Side-chain choices in a nanobody against a RelE/ParE family toxin

The surface covered by the nanobody was mostly helical: two helices and the loop between them, bordered by strand residues, with hydrophobic side chains lying among charged ones. It belonged to a RelE/ParE family toxin from a type II toxin-antitoxin system of Micrococcales.

Target sequence: MTFAWREHDEAHEELRAAVHWYEDKREGWGDSIADAVESAVDSILDPSISWGFYRGRRRTPQVYSRSVAGFPFDIIYLLIDGEVYIVAYAHERRHPGYWEHRVKG

Starting nanobody: EVQLVESGGGVVQPGGSLRLSCAASGFIFHISAMYWYRQAAGIERELIASISSDGSTDYADSVKGRFTISRDNSENTMYLQMNSLRAEDTGLYYCVKGKRLRSRNPLNPDVDHWGQGTLVTVSS

Modelled complex:
Amino acid sequence: MTFAWREHDEAHEELRAAVHWYEDKREGWGDSIADAVESAVDSILDPSISWGFYRGRRRTPQVYSRSVAGFPFDIIYLLIDGEVYIVAYAHERRHPGYWEHRVKG
Amino acid sequence: EVQLVESGGGVVQPGGSLRLSCAASGFIFHISAMYWYRQAAGIERELIASISSDGSTDYADSVKGRFTISRDNSENTMYLQMNSLRAEDTGLYYCVKGKRLRSRNPLNPDVDHWGQGTLVTVSS
Repeated sequence: MTFAWREHDEAHEELRAAVHWYEDKREGWGDSIADAVESAVDSILDPSISWGFYRGRRRTPQVYSRSVAGFPFDIIYLLIDGEVYIVAYAHERRHPGYWEHRVKG
Repeated sequence: EVQLVESGGGVVQPGGSLRLSCAASGFIFHISAMYWYRQAAGIERELIASISSDGSTDYADSVKGRFTISRDNSENTMYLQMNSLRAEDTGLYYCVKGKRLRSRNPLNPDVDHWGQGTLVTVSS
């Protein structure tokens, strides 16, 4: 059994932009980051795989992160009402916490 | 767990129209190429329409000008508008998830998951 999940609209756009940016740089690179992101999301949604705290910090609400293997992105997510909520596909060079406004309901 | 659920199939007269829908879940829809295939009884599945993650489309010659593929990324849904239907369009229509943003070989794309199919019957 895997978690149900959803994606913030701004996170949706971040992923779309990143995927197409890499594909424009070289054919096949967008596919590579898309594959890596899907693998990371699959791991997030697998309840047998433990979650890591965002920047190793305890918070209320707790925020988690998962690196995208081979690319300078982290997936930033929370658990809300038993559902995974992806709030960012954060490039490592973005200001830490730039996504925080997305957590407020 | 990728799920692809087709709907909108049915019985229609020649010259008629149908709109098929495919509800997608369990994957990141907006970064996947999507396809419609069809299969008539006793024949191999035929790729009839493709739509890339950026919205670019391609069609088999047999349906070009009559069918239109589209996607709504906000609803995780793909559509096939079928106009000017013919008896030879009768078959089981499959929603298909691709492995890539777009097909590198439009005649034989890398496919990942298939829906169960929705039946279209064009009866004279």

All structures and changes in binding were computed, not measured. Residues were numbered sequentially along each chain, without an antibody numbering scheme.

At the start, the binder's CDR1 placed I28, H30 and I31 around target L15. In CDR2, D54 rested against target H20, while CDR3 residues R100, L101, R102 and R104 covered the area around target E23 and D31. Each step made one mutation in the best design so far, called the reference.

The first step, R102N in CDR3, was predicted to be neutral, and the reference stayed unchanged. The arginine had lain against target E23 and formed a salt bridge with it, whereas asparagine only grazed target E23 and D31. That charge pair apparently contributed little in the starting design.

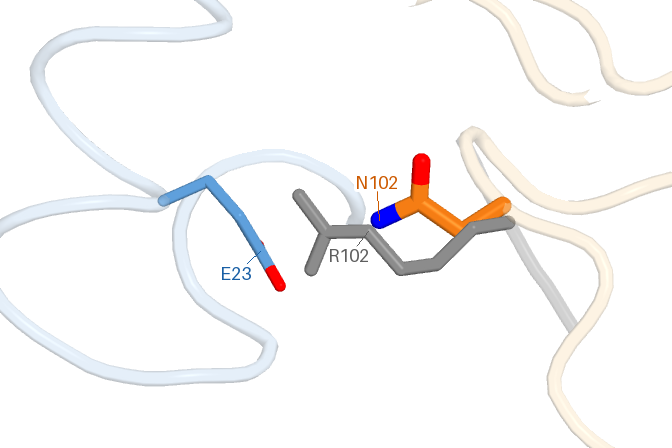
R102N beside target E23, with the old side chain in gray, the new one in orange and the target in blue. Here and below, any dashes link polar atoms that lie close in one sampled model; the description keeps to bonds found in a majority of the models.

H30Y, in CDR1, ranked better and became the reference. Histidine had packed against target H12, L15 and R16. Tyrosine kept those contacts and also reached E7 on a target strand, forming a hydrogen bond. The longer side chain probably helped by holding a ring against the helix while offering its hydroxyl to the carboxylate.

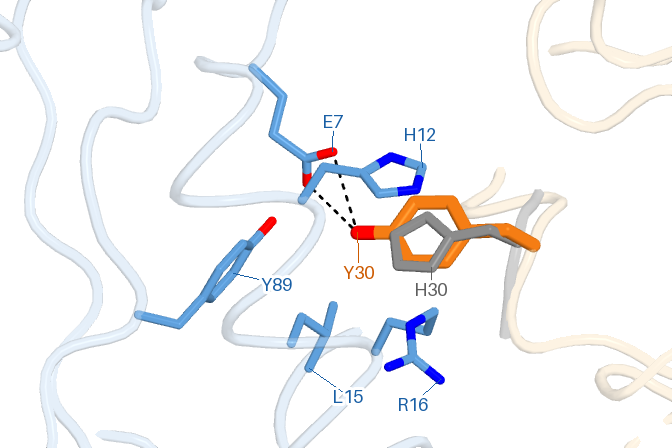
H30Y with target E7, H12, L15, R16 and Y89.

R102G was predicted to bind worse and was set aside. Glycine lost the arginine's packing and salt bridge with target E23 and made no lasting contact, although binder R104 gained packing against target E27. Since asparagine had given up the same salt bridge harmlessly, albeit in an earlier reference, the cost may have come from a more flexible loop or from having no side chain at all.

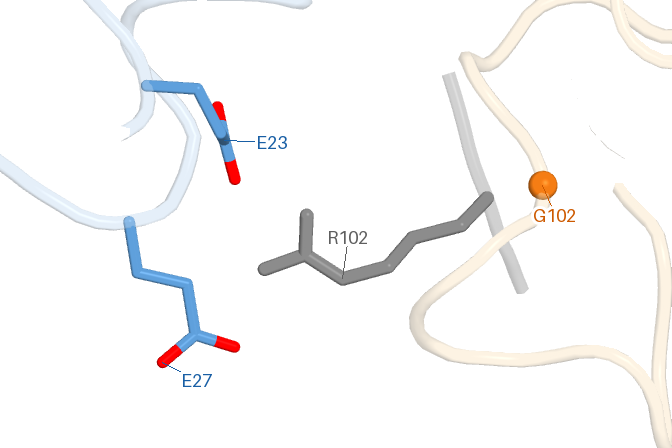
R102G with target E23 and E27.

The calculation strongly disfavored Y30L. Tyrosine had linked target E7 to the helical patch of H12, L15 and R16, but the leucine variant could not be placed reliably on the toxin. Leucine lacks both ring and hydroxyl, which suggested that hydrophobicity alone was insufficient here.

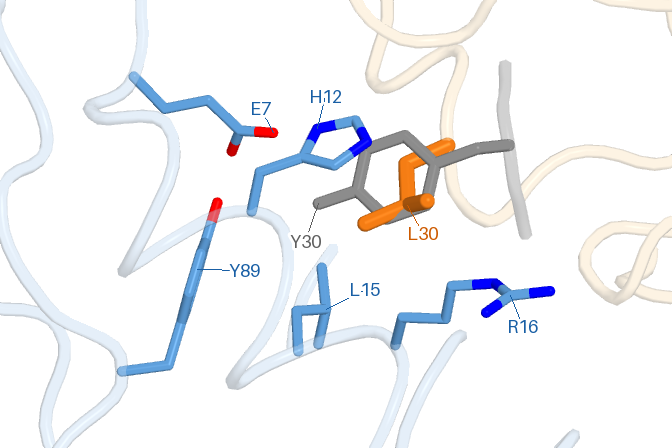
Y30L with target E7, H12, L15, R16 and Y89.

D54G, in CDR2, ranked far worse and left the binding geometry uncertain. In the reference the aspartate only brushed target H20, so its contacts did not explain so large a loss. One possibility was that it supported a loop shape that glycine could not hold.

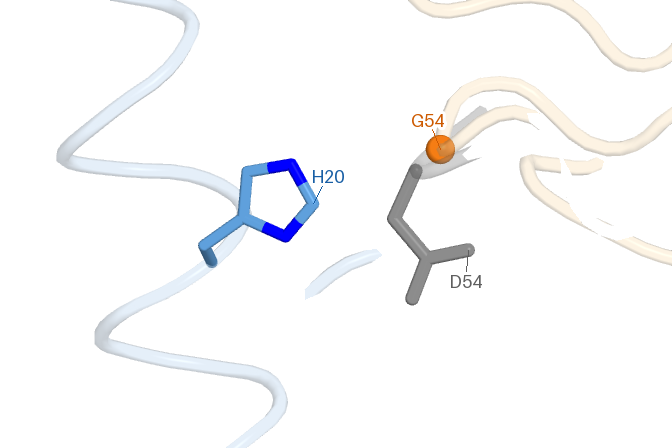
D54G beside target H20.

Y30F was predicted to be very harmful, and no dependable model of the complex emerged. Phenylalanine retained the ring that had lain on target H12, L15 and R16, and lacked only the hydroxyl. This close comparison pointed to the hydrogen bond with target E7 as an important part of tyrosine's advantage.

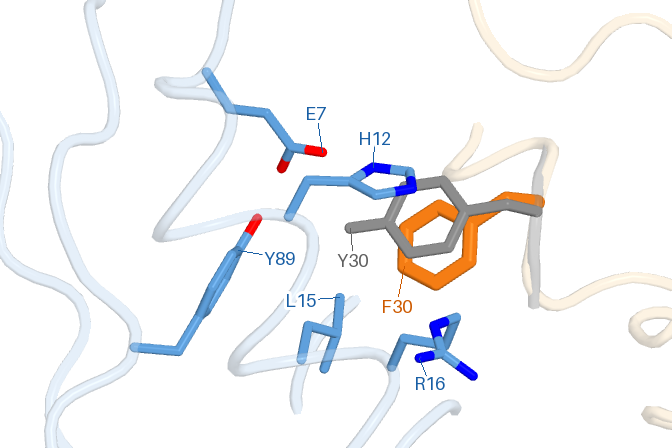
Y30F with target E7, H12, L15, R16 and Y89.

In CDR3, L101K was predicted to bind far worse. Leucine had nestled against target V19, E23 and G30, with a backbone hydrogen bond to D31. The lysine variant had no trustworthy placement. Acidic neighbours might seem to invite a positive charge, but this spot more likely required compact, nonpolar packing.

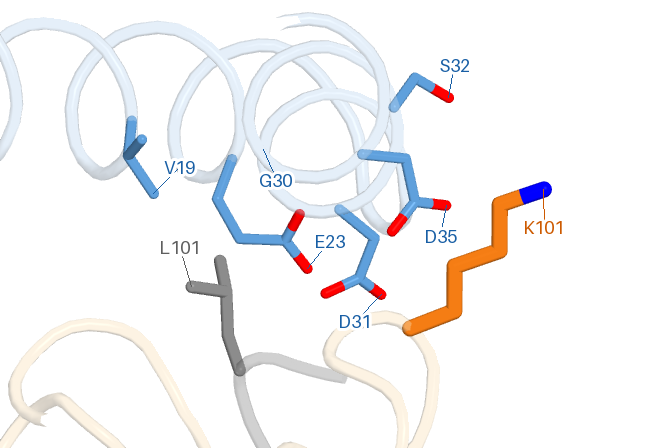
L101K laid onto the earlier design's pose, with target V19, E23, G30, D31, S32 and D35.

S103V, also in CDR3, was favored by the calculation and joined H30Y in the reference. Neither serine nor valine made a persistent target contact, but their neighbours changed partners. Binder L101 gained packing against target H20, and binder R102 exchanged its salt bridge to target E23 for one to D24, along with a hydrogen bond to H20. Valine's branched side chain restricts the backbone, so it may have acted by reshaping the loop.

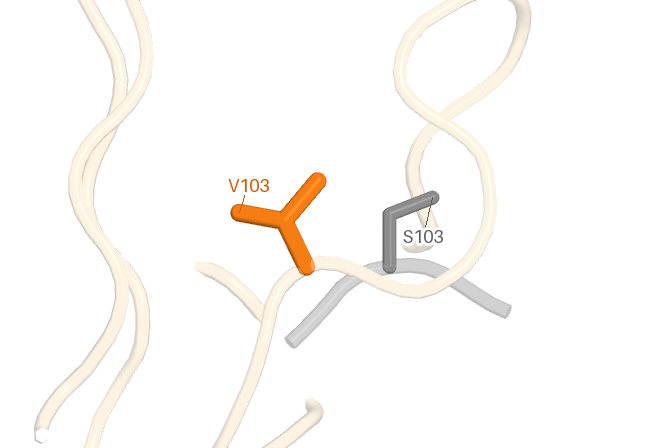
S103V, with no target residue near enough to be drawn.

L101W ranked far worse than this new reference. Tryptophan kept the backbone hydrogen bond to target D31 and still touched V19 and E23, but it packed on D31 in place of H20 and G30. Elsewhere, binder Y30 lost target R16, binder I31 lost target V19, and binder R102 lost its hydrogen bond to target H20. New packing of binder I28 on target V41 and a restored salt bridge from R102 to target E23 did not compensate. The bulky ring seemed to disturb the seating of both loops.

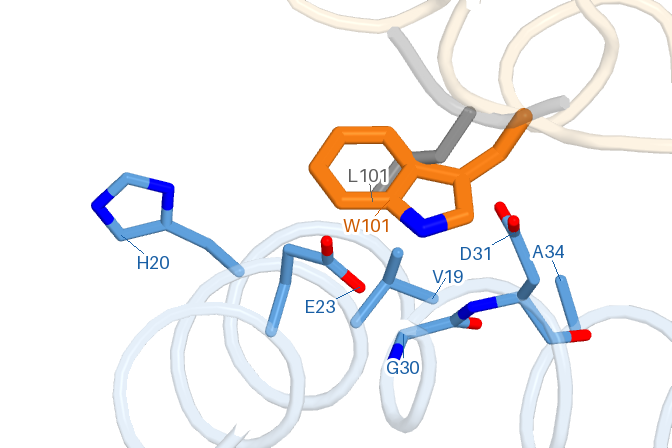
L101W with target V19, H20, E23, G30, D31 and A34.

Back in CDR1, Y30I was predicted to be strongly deleterious, and the variant's position on the target was unresolved. Like leucine, isoleucine could supply neither a hydrogen bond to target E7 nor a flat face against H12, L15 and R16, which plausibly accounted for the loss.

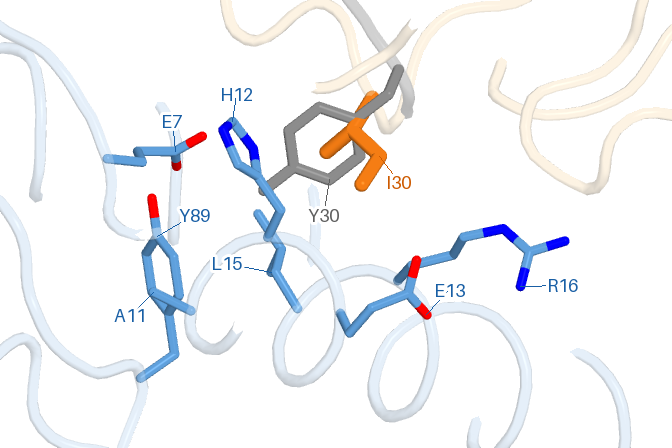
Y30I with target E7, A11, H12, E13, L15, R16 and Y89.

Y30W ranked far worse, again without a reliable bound arrangement. Tryptophan is aromatic and can donate a hydrogen bond, but it is wider than tyrosine and its donor sits elsewhere, perhaps out of reach of target E7. The site seemed to suit a modest ring bearing a polar group, with histidine workable and tyrosine preferred.

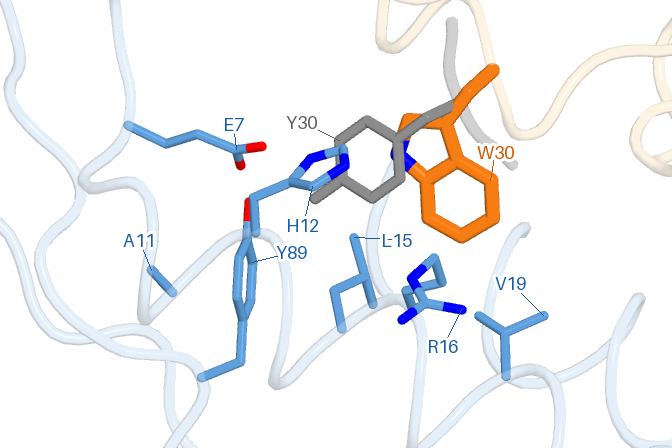
Y30W with target E7, A11, H12, L15, R16, V19 and Y89.

The binder mutation S32R, in CDR1, was predicted to be beneficial and was carried forward with H30Y and S103V. Serine had made no stable contact, whereas arginine formed salt bridges with target D35 and E38. These acids lay about a helical turn apart, and a long side chain with a broad, positively charged tip was presumably well suited to spanning them.

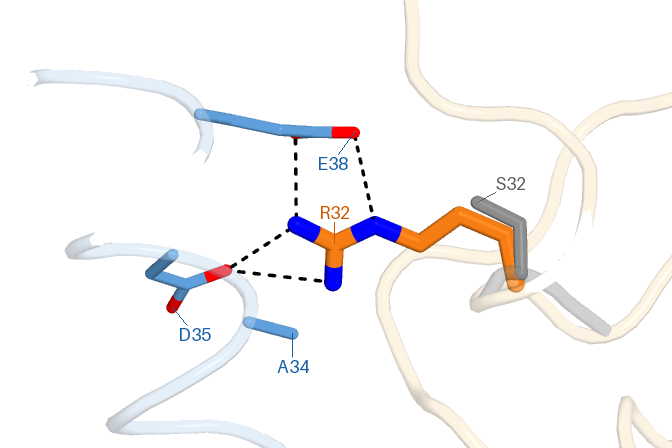
Binder S32R with target A34, D35 and E38.

G26Y, in the same loop, ranked about the same and was not kept. Glycine had no regular partner on the target, and tyrosine merely skimmed target T2. The added bulk apparently found little to engage at this edge of the interface.

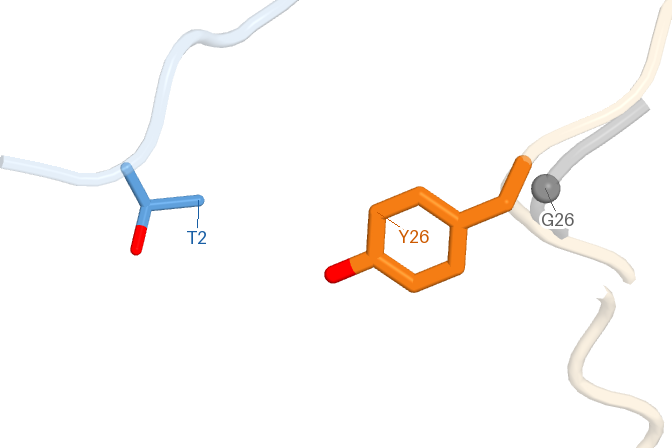
G26Y beside target T2.

L101R was heavily disfavored by the calculation. Arginine kept the backbone hydrogen bond to target D31 and the packing on E23, and even added a salt bridge to E23, but it gave up V19, H20 and G30. Binder I31 also lost target V19, and binder R102 lost its hydrogen bond to target H20 and its packing on E23, while binder I28 gained target V37. Together with lysine and tryptophan, this suggested that leucine's size and nonpolar shape mattered more than an extra charge pair.

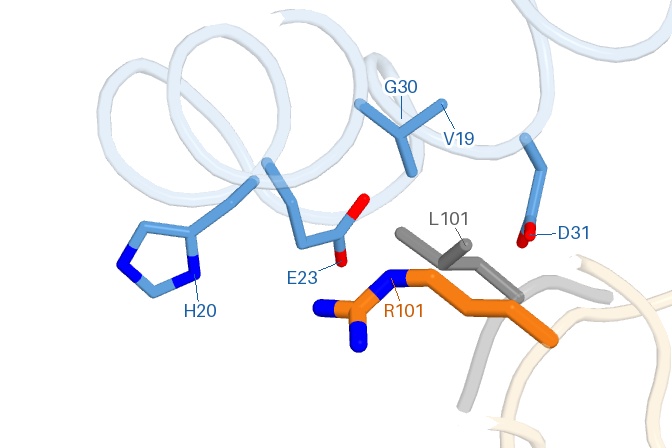
L101R with target V19, H20, E23, G30 and D31.

With I28T in CDR1, the nanobody was predicted to bind far worse. Threonine preserved both the packing and the backbone hydrogen bond with target E38, but lost isoleucine's contacts with W5 and L15. Smaller and more polar, it probably left that hydrophobic patch poorly covered.

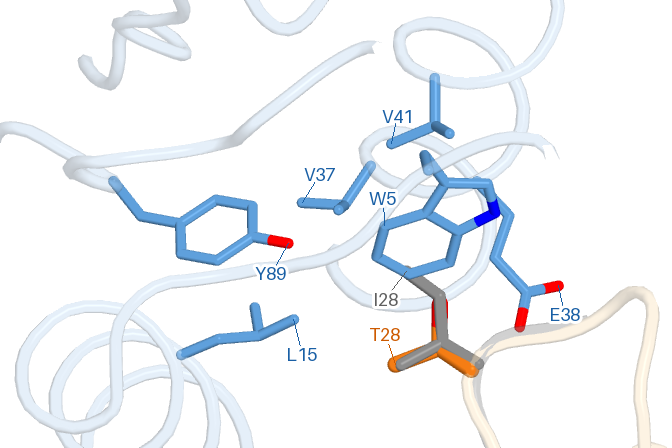
I28T with target W5, L15, V37, E38, V41 and Y89.

R100K, in CDR3, was predicted to be harmless but brought no gain, so arginine stayed. Lysine still lay against target D31, without the salt bridge that arginine made in the reference. That bridge seemed dispensable, possibly because the positive charge remained and binder R104 also paired with D31.

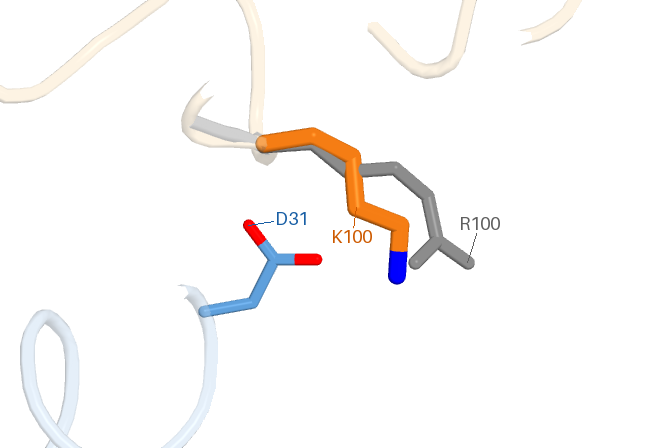
R100K beside target D31.

R104Y ranked level with the reference and was not adopted. Arginine had formed salt bridges with target E23, E27 and D31 and leaned on E27. Tyrosine packed against E23 and E27 and hydrogen-bonded to E23, while binder R100 gained a salt bridge to target E27. These replacements may have roughly balanced the lost charge pairs.

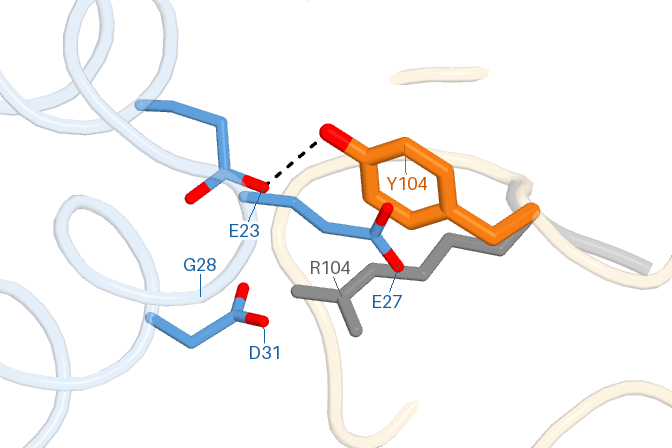
R104Y with target E23, E27, G28 and D31.

The best design overall carried H30Y, S32R and S103V. It ranked far better than the start, and its interface was predicted with confidence.

Final nanobody: EVQLVESGGGVVQPGGSLRLSCAASGFIFYIRAMYWYRQAAGIERELIASISSDGSTDYADSVKGRFTISRDNSENTMYLQMNSLRAEDTGLYYCVKGKRLRVRNPLNPDVDHWGQGTLVTVSS

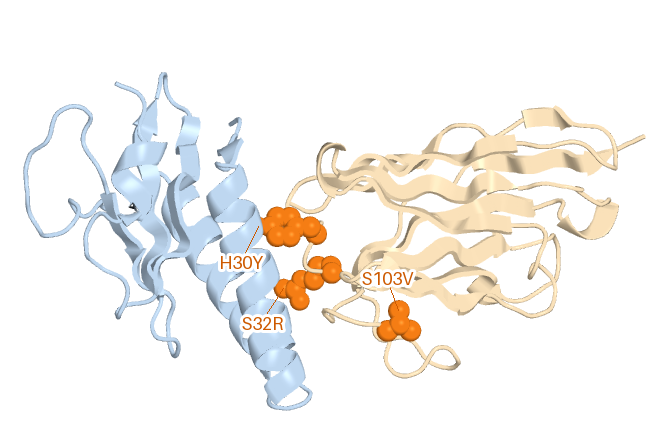
The whole final complex, with the target in pale blue, the binder in pale orange and the side chains changed by H30Y, S32R and S103V as orange spheres.

Against this target, the predictions favored closely fitted hydrophobic contacts flanked by polar and positive groups. In the binder's CDR1, that meant isoleucine at 28 over target W5 and L15, tyrosine at 30 reaching target E7, and arginine at 32 facing target D35 and E38. Binder I31 covered target L15, V19 and A34, although it was never varied. In CDR3, they favored leucine at 101 against target V19 and H20, with valine at 103 apparently helping indirectly.

The binder's arginines at 100, 102 and 104 faced acidic residues but were more negotiable, accepting lysine, asparagine and tyrosine, respectively, in the designs where those were tried. The changes to avoid, by these predictions, were glycine at 54 or 102, a small polar residue at 28, a charged or bulky one at 101, and a purely hydrophobic or oversized replacement for the tyrosine at 30.